Shaping a minibinder for a fungal thioredoxin-like protein

A tryptophan sits in a loop of our target, a thioredoxin-like protein from Glomeromycetes, offering its broad ring in a site that also includes strands and a helix rich in polar side chains. Our minibinder meets it with two helices joined by a loop. Every structure and binding effect here comes from computation rather than measurement.

The target sequence: MSFRINMVQPILTLIYNPACNKSNKALSILHKTLEQQPGIFNLDILDYQKTPLTRDQLRNIVQYLNIENDLNKILRNEDGTVKEGNETTKIEQPKSIQELTNIVKEQPIRLQRPILVDWDKGKAIIARPAEKVDEFLKELGYTKE

The starting binder: SLEERIERIMDRVLFRLHMSFLRWLAANGYKFRERAYKVYNRIRERIYEFFDSLLERARRASQ

Structure prediction before any mutation:
């Protein structure tokens, strides 16, 4: 009987906007971590405006964030307010993953960002402030603190 | 229900495809992301078309 070791590197995705300061700070923290500990995970850097999030990606992210009951928590409210005359109307909240997917594709500035996802462990955070990245990596066992 | 079983199978298939895609990107140093993502999305669309057809038939059978 031969001995076999399965070496599967975890994959983390940073969902980011390169024009967003907090997104770039989160990326910087992740790069610094990988410089200090090369190979502890693979980092996927996703500019979601160039490569739109899919419905199945968003469903998993929402589940990992534990916000299935309030999909609006992944969106920025200030970009969703509609003013008609003197009345400010609260934008309709997405009631399904498909509606959320359409909103993010059509109005990408509405997405809360950055988002860091660990697909292997099924965990995610909205990294605001960006320093939450350090806490996340420590909690998942990637870094010693 | 039959619909719930179909959705769970679809979700497993989509997740496995997504992880295979991400591992492929990592193995190739993320150099071909946009082109590779187009191929990945075409495969995803075929999967959705297949399962959406099954879900529609399941809904009609439950009426």
């Amino acid at each position: 009987m031969s001995f076999r070791i399965n070496m599967v590197q975890p994959i983390l995705t940073l969902i980011y906007n390169p024009a967003c300061n907090k997104s770039n700070k989160a990326l910087s923290i992740l790069h610094k971590t990988l410089e200090q500990q090369p190979g502890i995970f693979n980092l996927d850097i996703l500019d979601y405006q160039k490569t739109p999030l899919t419905r199945d990606q968003l469903r998993n992210i929402v589940q990992y964030l534990n916000i299935e009951n309030d999909l609006n928590k992944i969106l920025r409210n200030e970009d969703g307010t509609v003013k008609e005359g003197n009345e400010t109307t609260k934008i309709e909240q997405p009631k399904s993953i498909q509606e959320l997917t359409n909103i993010v594709k059509e109005q990408p500035i509405r997405l809360q960002r950055p988002i860091l996802v660990d697909w292997d462990k099924g965990k995610a955070i909205i990294a605001r402030p960006a320093e939450k990245v350090d806490e996340f990596l420590k909690e998942l066992g990637y870094t010693k603190e | 229900s039959l619909e719930e079983r179909i959705e769970r199978i679809m979700d497993r298939v989509l997740f496995r495809l997504h992880m295979s895609f991400l591992r492929w990107l990592a193995a190739n140093g993320y150099k071909f992301r946009e082109r590779a993502y187009k191929v990945y999305n075409r495969i995803r669309e075929r999967i959705y078309e297949f399962f959406d057809s099954l879900l529609e038939r399941a809904r009609r059978a439950s009426q």

The binder's first helix lies against target W119, I11 and the helical residues D56, Q57 and R59. Its loop and second helix run along the target strand around D44 and on to T54 and R55. Each trial mutates the incumbent, the best binder so far.

1. D11K reverses a charge in the first helix, where D11 forms a salt bridge with target R59. If the starting design acquires it, which way does binding move? Sharply downward, by prediction, so the start remains the incumbent. The variant cannot be placed reliably on the target, but a lysine facing an arginine plausibly turns attraction into repulsion.

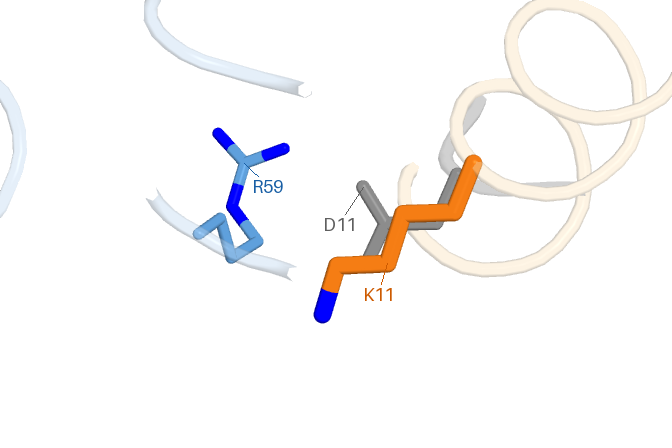
D11K beside target R59, with the old side chain in gray, the new one in orange and the target in blue. Each close-up shows one of several predicted models, with close polar atoms joined by dashes; only those that persist from model to model count as bonds in the text.

2. R44S+Y48F alters the second helix, where R44 rests on target T54 and pairs with D56, while Y48 lies against target R55 and hydrogen-bonds to D56. Keep or toss? Keep: predicted binding improves, and this becomes the incumbent. S44 only grazes target T54, and F48 stays against target R55 without the hydrogen bonds. Elsewhere, binder F15 reaches target N60 and binder Y37 bonds to target D44, which loses its salt bridge to binder R33. The helices may settle more comfortably, though neither mutation can be credited alone.

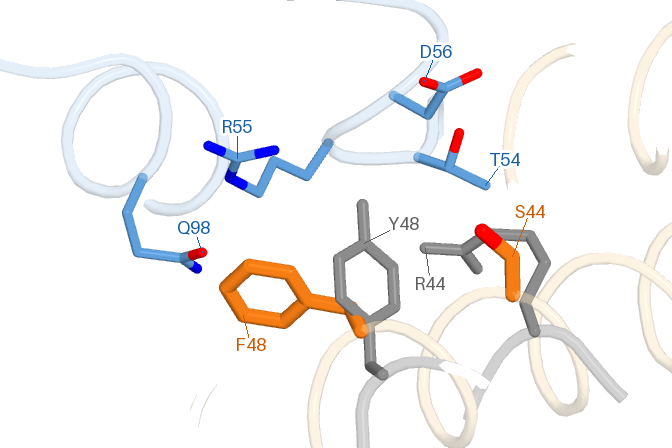
R44S+Y48F with target T54, R55, D56 and Q98.

3. H18Y enlarges a first-helix histidine that nestles against target Q57 and W119 and hydrogen-bonds to Q57. Up, down or flat? Far down, in the prediction. Y18 still touches both neighbours, but the hydrogen bond is gone, suggesting that a longer ring cannot put its polar group where histidine does.

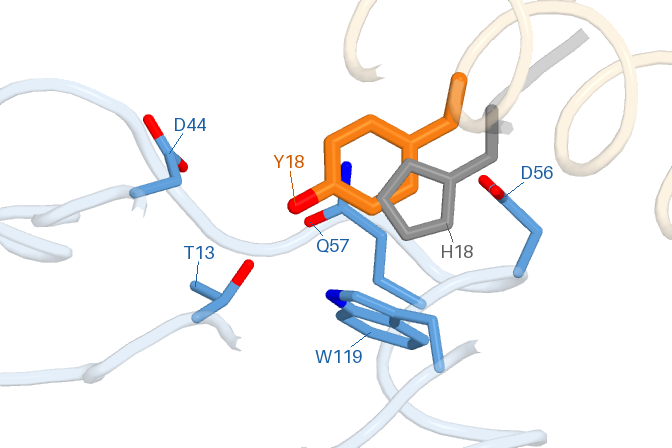
H18Y among target D56, Q57 and W119.

4. In the second helix, N41 touches target T54 and hydrogen-bonds to the backbone of target P52. Would N41W strengthen the grip? No, modelled binding stays roughly where it was, and the incumbent stands. W41 keeps both contacts and adds a bond to the target's L53 backbone. First-helix packing against target R59 and N60 is lost, perhaps cancelling the gain.

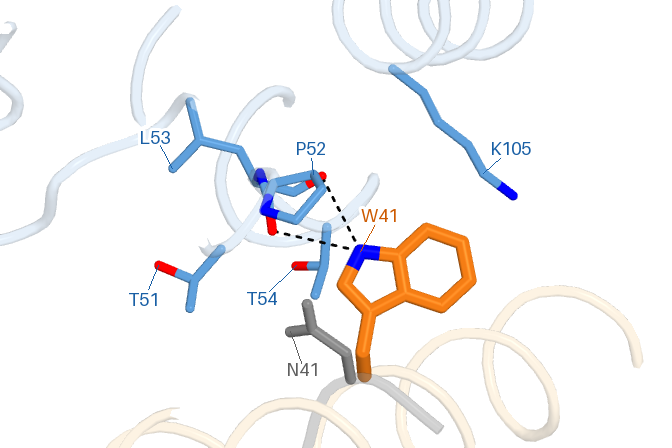
N41W alongside target P52, L53 and T54.

5. Y30, in the binder's loop, leans on target L43 and D44 and bonds to the L43 backbone. Suppose the incumbent acquires Y30N: where does binding go? Probably nowhere; the prediction is flat, and Y30 stays. N30 makes no lasting contact, while binder R33 regains its salt bridge with target D44. Such adjustments may make the tyrosine dispensable.

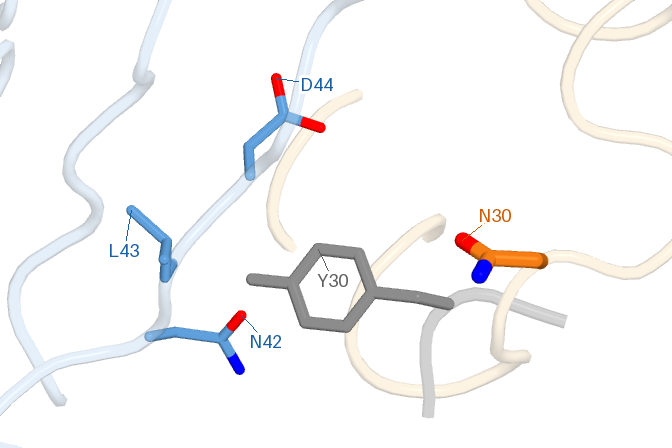
Y30N near target N42, L43 and D44.

6. H18F puts a nonpolar ring in place of the histidine that touches target W119 and bonds to Q57. Keep or toss? Toss, as computed binding is much worse. No trustworthy arrangement of the complex emerges, but phenylalanine cannot make that hydrogen bond, which is a likely part of the cost.

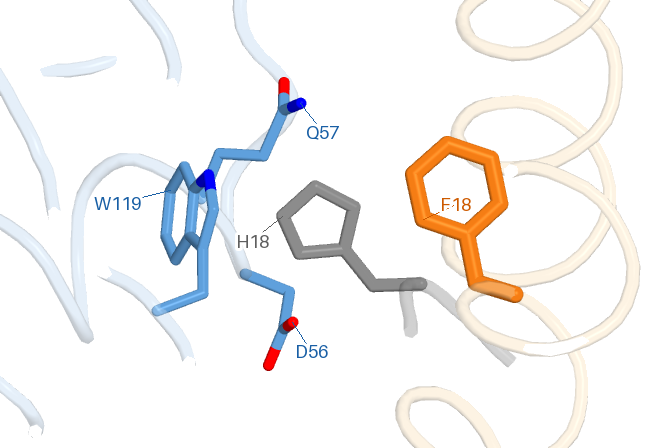
H18F, laid onto the earlier design's pose, with target D56, Q57 and W119.

7. Y37R replaces a second-helix tyrosine that bonds to target D44 and also touches L46 and T51. Does binding go up, go down or stay flat? It is predicted to stay flat, so the mutation is not carried forward. R37 forms a salt bridge with target D44 and still lies along L46 and T51, apparently an even exchange.

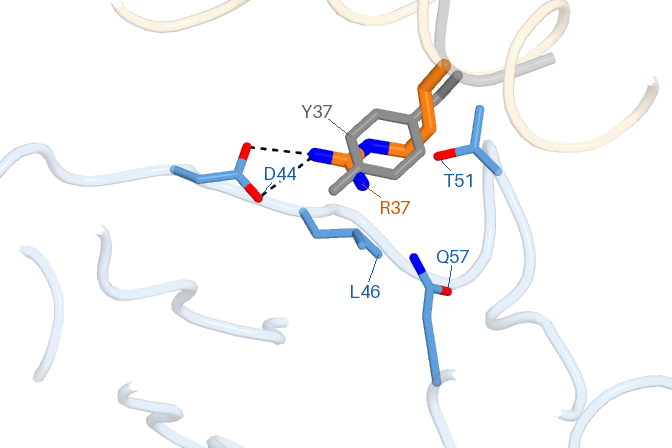
Y37R with target D44, L46 and T51.

8. L25R+R33D changes both helices: L25 in the first just brushes target D44, and R33 in the second bonds to the target's I45 backbone. Would the pair tighten the binder's hold? No, the predicted grip weakens. R25 takes over the backbone bond and pairs with target D44, but D33 finds no steady partner and the binder shifts. Moving the arginine may pull the helices out of register, or the new acid may be unwelcome near target D44.

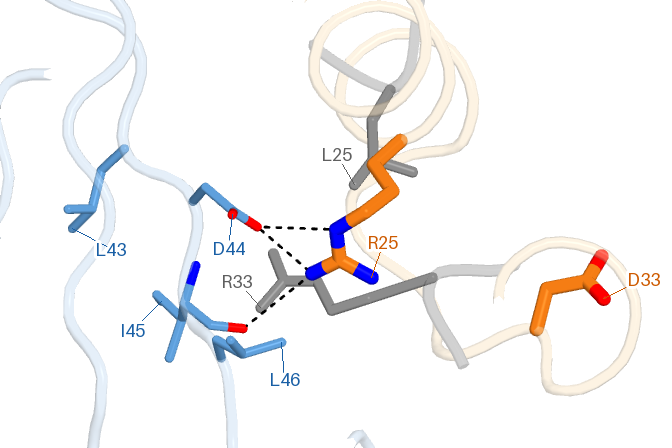
L25R+R33D along target L43, D44, I45 and L46.

9. D11R+Y37I replaces the aspartate paired with target R59 and the tyrosine touching target D44, L46 and T51. If the incumbent takes both, which way does binding move? Steeply downward, according to the model. The binder shifts, R11 sits against the like charge of target R59, and I37 touches only target T51. Repulsion would agree with D11K, although Y37I may contribute.

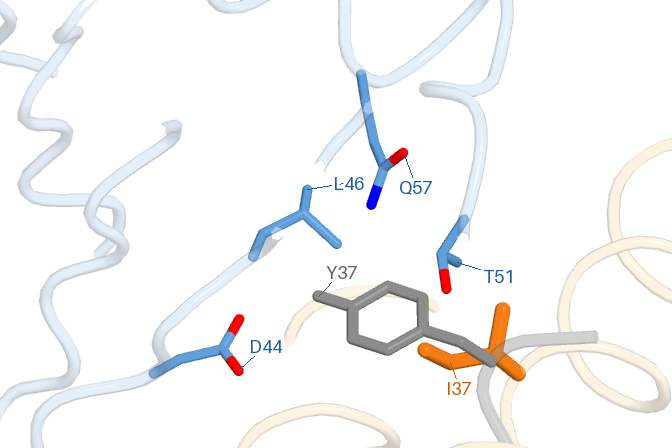
Y37I with target D44, L46, T51 and Q57.

10. R33W removes the arginine that bonds to the target's I45 backbone. Is it one to keep or to toss? Toss; predicted binding worsens. W33 rests on target T51 instead, and new salt bridges from binder E45 and D52 to target R55 do not make up the difference. Arginine's long, hydrogen-bonding side chain probably helps seat this end of the helix.

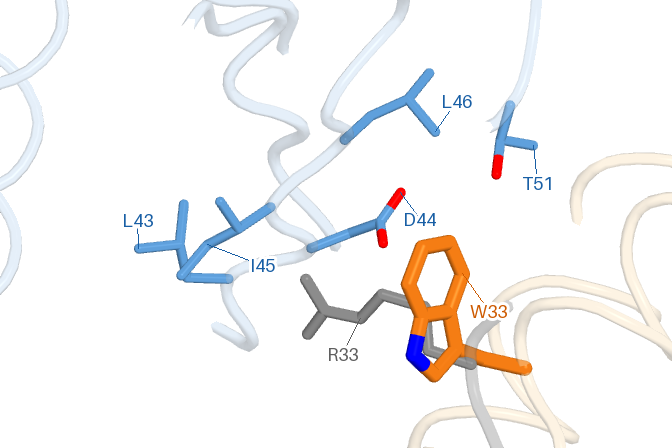
R33W near target D44, I45, L46 and T51.

11. H18Y+F48Y changes the histidine at target Q57 and W119 together with the phenylalanine on target R55. Up, down or flat? Down, by a wide computed margin. Y48 gains hydrogen bonds to target R59 and the backbone of R55 and D56, while Y18 lacks the bond to target Q57. H18Y alone is enough for such a fall, so we learn little about F48Y.

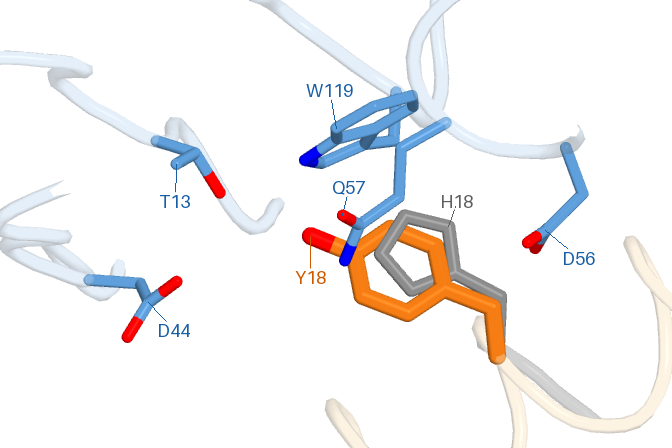
H18Y with target T13, Q57 and W119.

12. F15R+H18Y alters neighbouring turns of the first helix, where F15 lies on target N60 and H18 meets target Q57 and W119. Would this strengthen the grip? No, the expected grip is far weaker, and the model gives no dependable placement to inspect. Losing the histidine could account for it, leaving the role of F15R open.

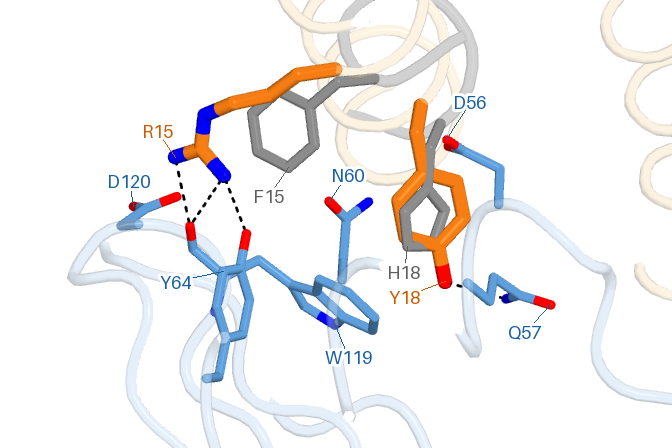
F15R+H18Y among target Q57, N60, Y64 and W119.

13. F15H+Y40T replaces two aromatic residues, F15 against target N60 and second-helix Y40 against target T54. Give the incumbent both, and where does binding head? A long way downward, the prediction says. H15 only skims target D56, N60 and Y64, T40 has no stable contact, and binder H18 loses its bond to target Q57. One or both of the original rings may help hold the histidine in position.

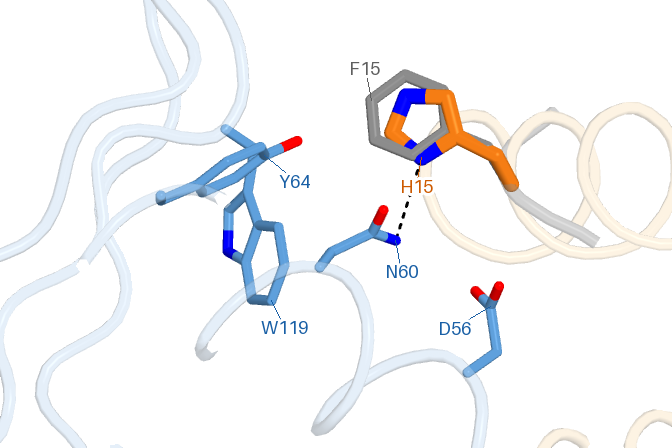
F15H beside target D56, N60 and Y64.

14. H18E puts an acid where histidine touches target W119 and bonds to Q57. Keep or toss, for binding? Toss; the modelled loss is large. Yet E18 retains both contacts, including the hydrogen bond, and adds a bond to target N60. Its negative charge lies close to target D56, the likely penalty, so hydrogen bonding alone seems insufficient here.

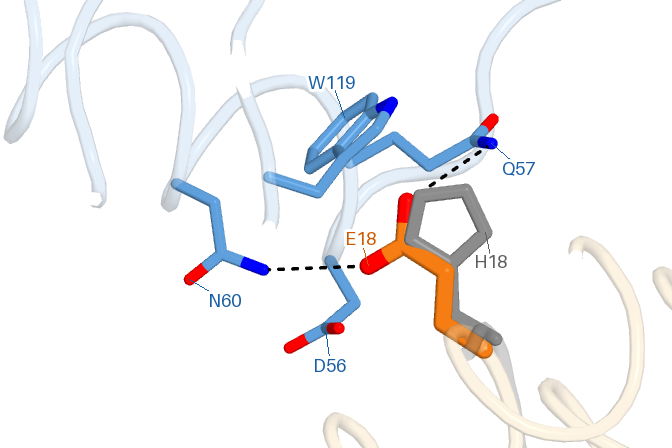
H18E with target D56, Q57, N60 and W119.

15. L22R+N41W replaces the first-helix leucine tucked against target I11 and W119, plus the asparagine at target P52 and T54. Is the effect up, down or flat? Predicted binding goes far down, with no reliable bound structure. Since N41W alone changes little, suspicion falls on L22R, which would push a charge into a hydrophobic patch.

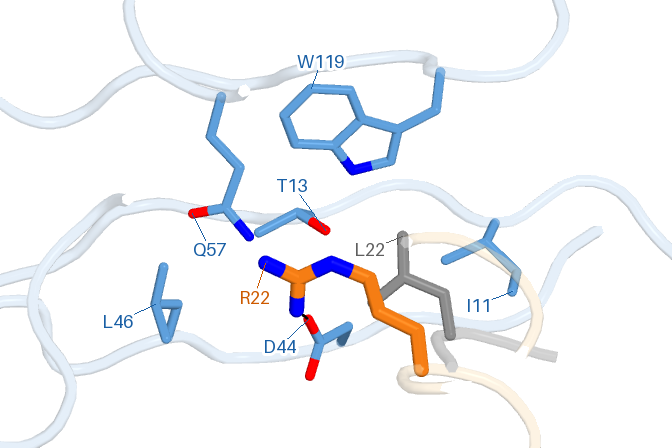
L22R among target I11, T13, L46 and W119.

16. F15R+H18E installs opposite charges in place of the rings that meet target N60, Q57 and W119. Would the binder hold on more firmly? No, its computed hold is much weaker, and its position is too uncertain for contacts to be read. H18E is already costly alone, and the arginine evidently offers no rescue.

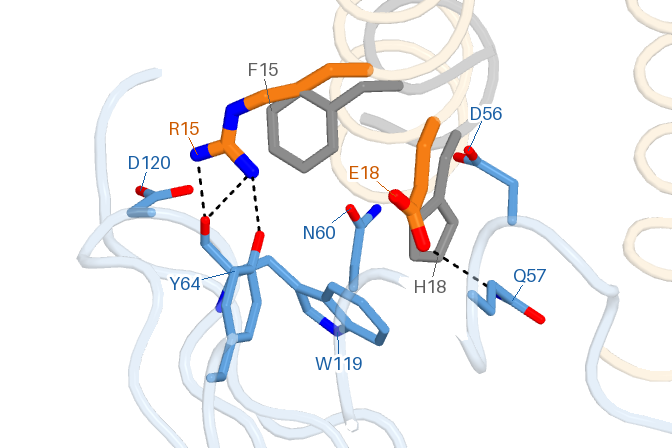
F15R+H18E with target D56, Q57, N60 and W119.

17. Y37S shrinks the tyrosine spanning target D44, L46 and T51. Were the incumbent to acquire it, which way would binding move? Probably neither way; the prediction is level, and the incumbent stays. S37 touches only target T51. Taken with Y37R, this suggests that the ring contributes little on balance.

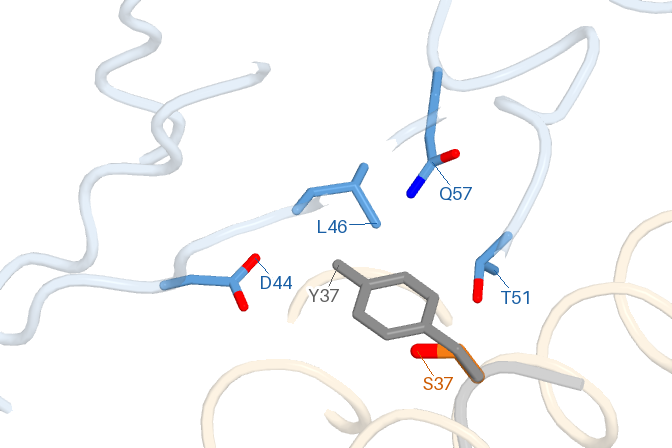
Y37S beside target D44, L46 and T51.

18. N41D adds a negative charge, with little change of shape, where asparagine touches target T54 and bonds to the P52 backbone. Keep or toss? Keep; predicted binding improves, and we have a new incumbent. D41 gives up the backbone bond, stays on target T54 and forms a salt bridge with target K105, while binder R33 pairs again with target D44. Matching the lysine's charge is the likely gain, something N41W does not offer.

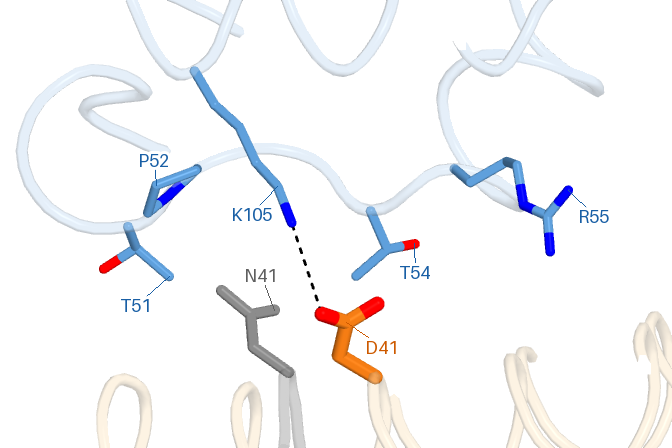
N41D with target P52, T54 and K105.

The best design overall carries R44S+Y48F+N41D. Its interface is modelled with confidence, and it is predicted to bind far better than the start.

Its sequence: SLEERIERIMDRVLFRLHMSFLRWLAANGYKFRERAYKVYDRISERIFEFFDSLLERARRASQ

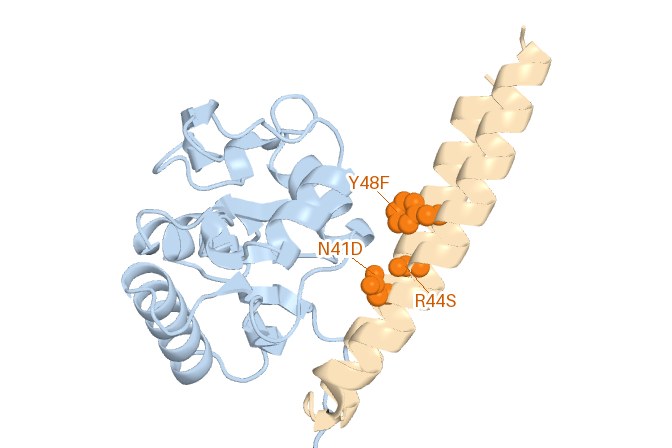
The whole final complex, with the target in pale blue, the binder in pale orange and the side chains that differ from the start as orange spheres.

So what does this target want? On the binder's first helix, the predictions favor histidine at 18, a compact polar ring that fits against target W119 and bonds to Q57. They also appear to favor a hydrophobic residue at 22 for target I11 and W119, and an acid at 11 for target R59. The binder's aromatic F15 and Y40 seem worth retaining, though neither is tested alone.

On the second helix, they favor arginine at 33 for the target strand at D44 and I45, aspartate at 41 for target K105, and serine at 44 together with phenylalanine at 48, whose ring lies on target R55. Binder positions 30 and 37 tolerate smaller polar side chains. The changes to avoid, by these predictions, are a positive charge at 11 or 22, a larger ring or an acid at 18, and the loss of arginine at 33.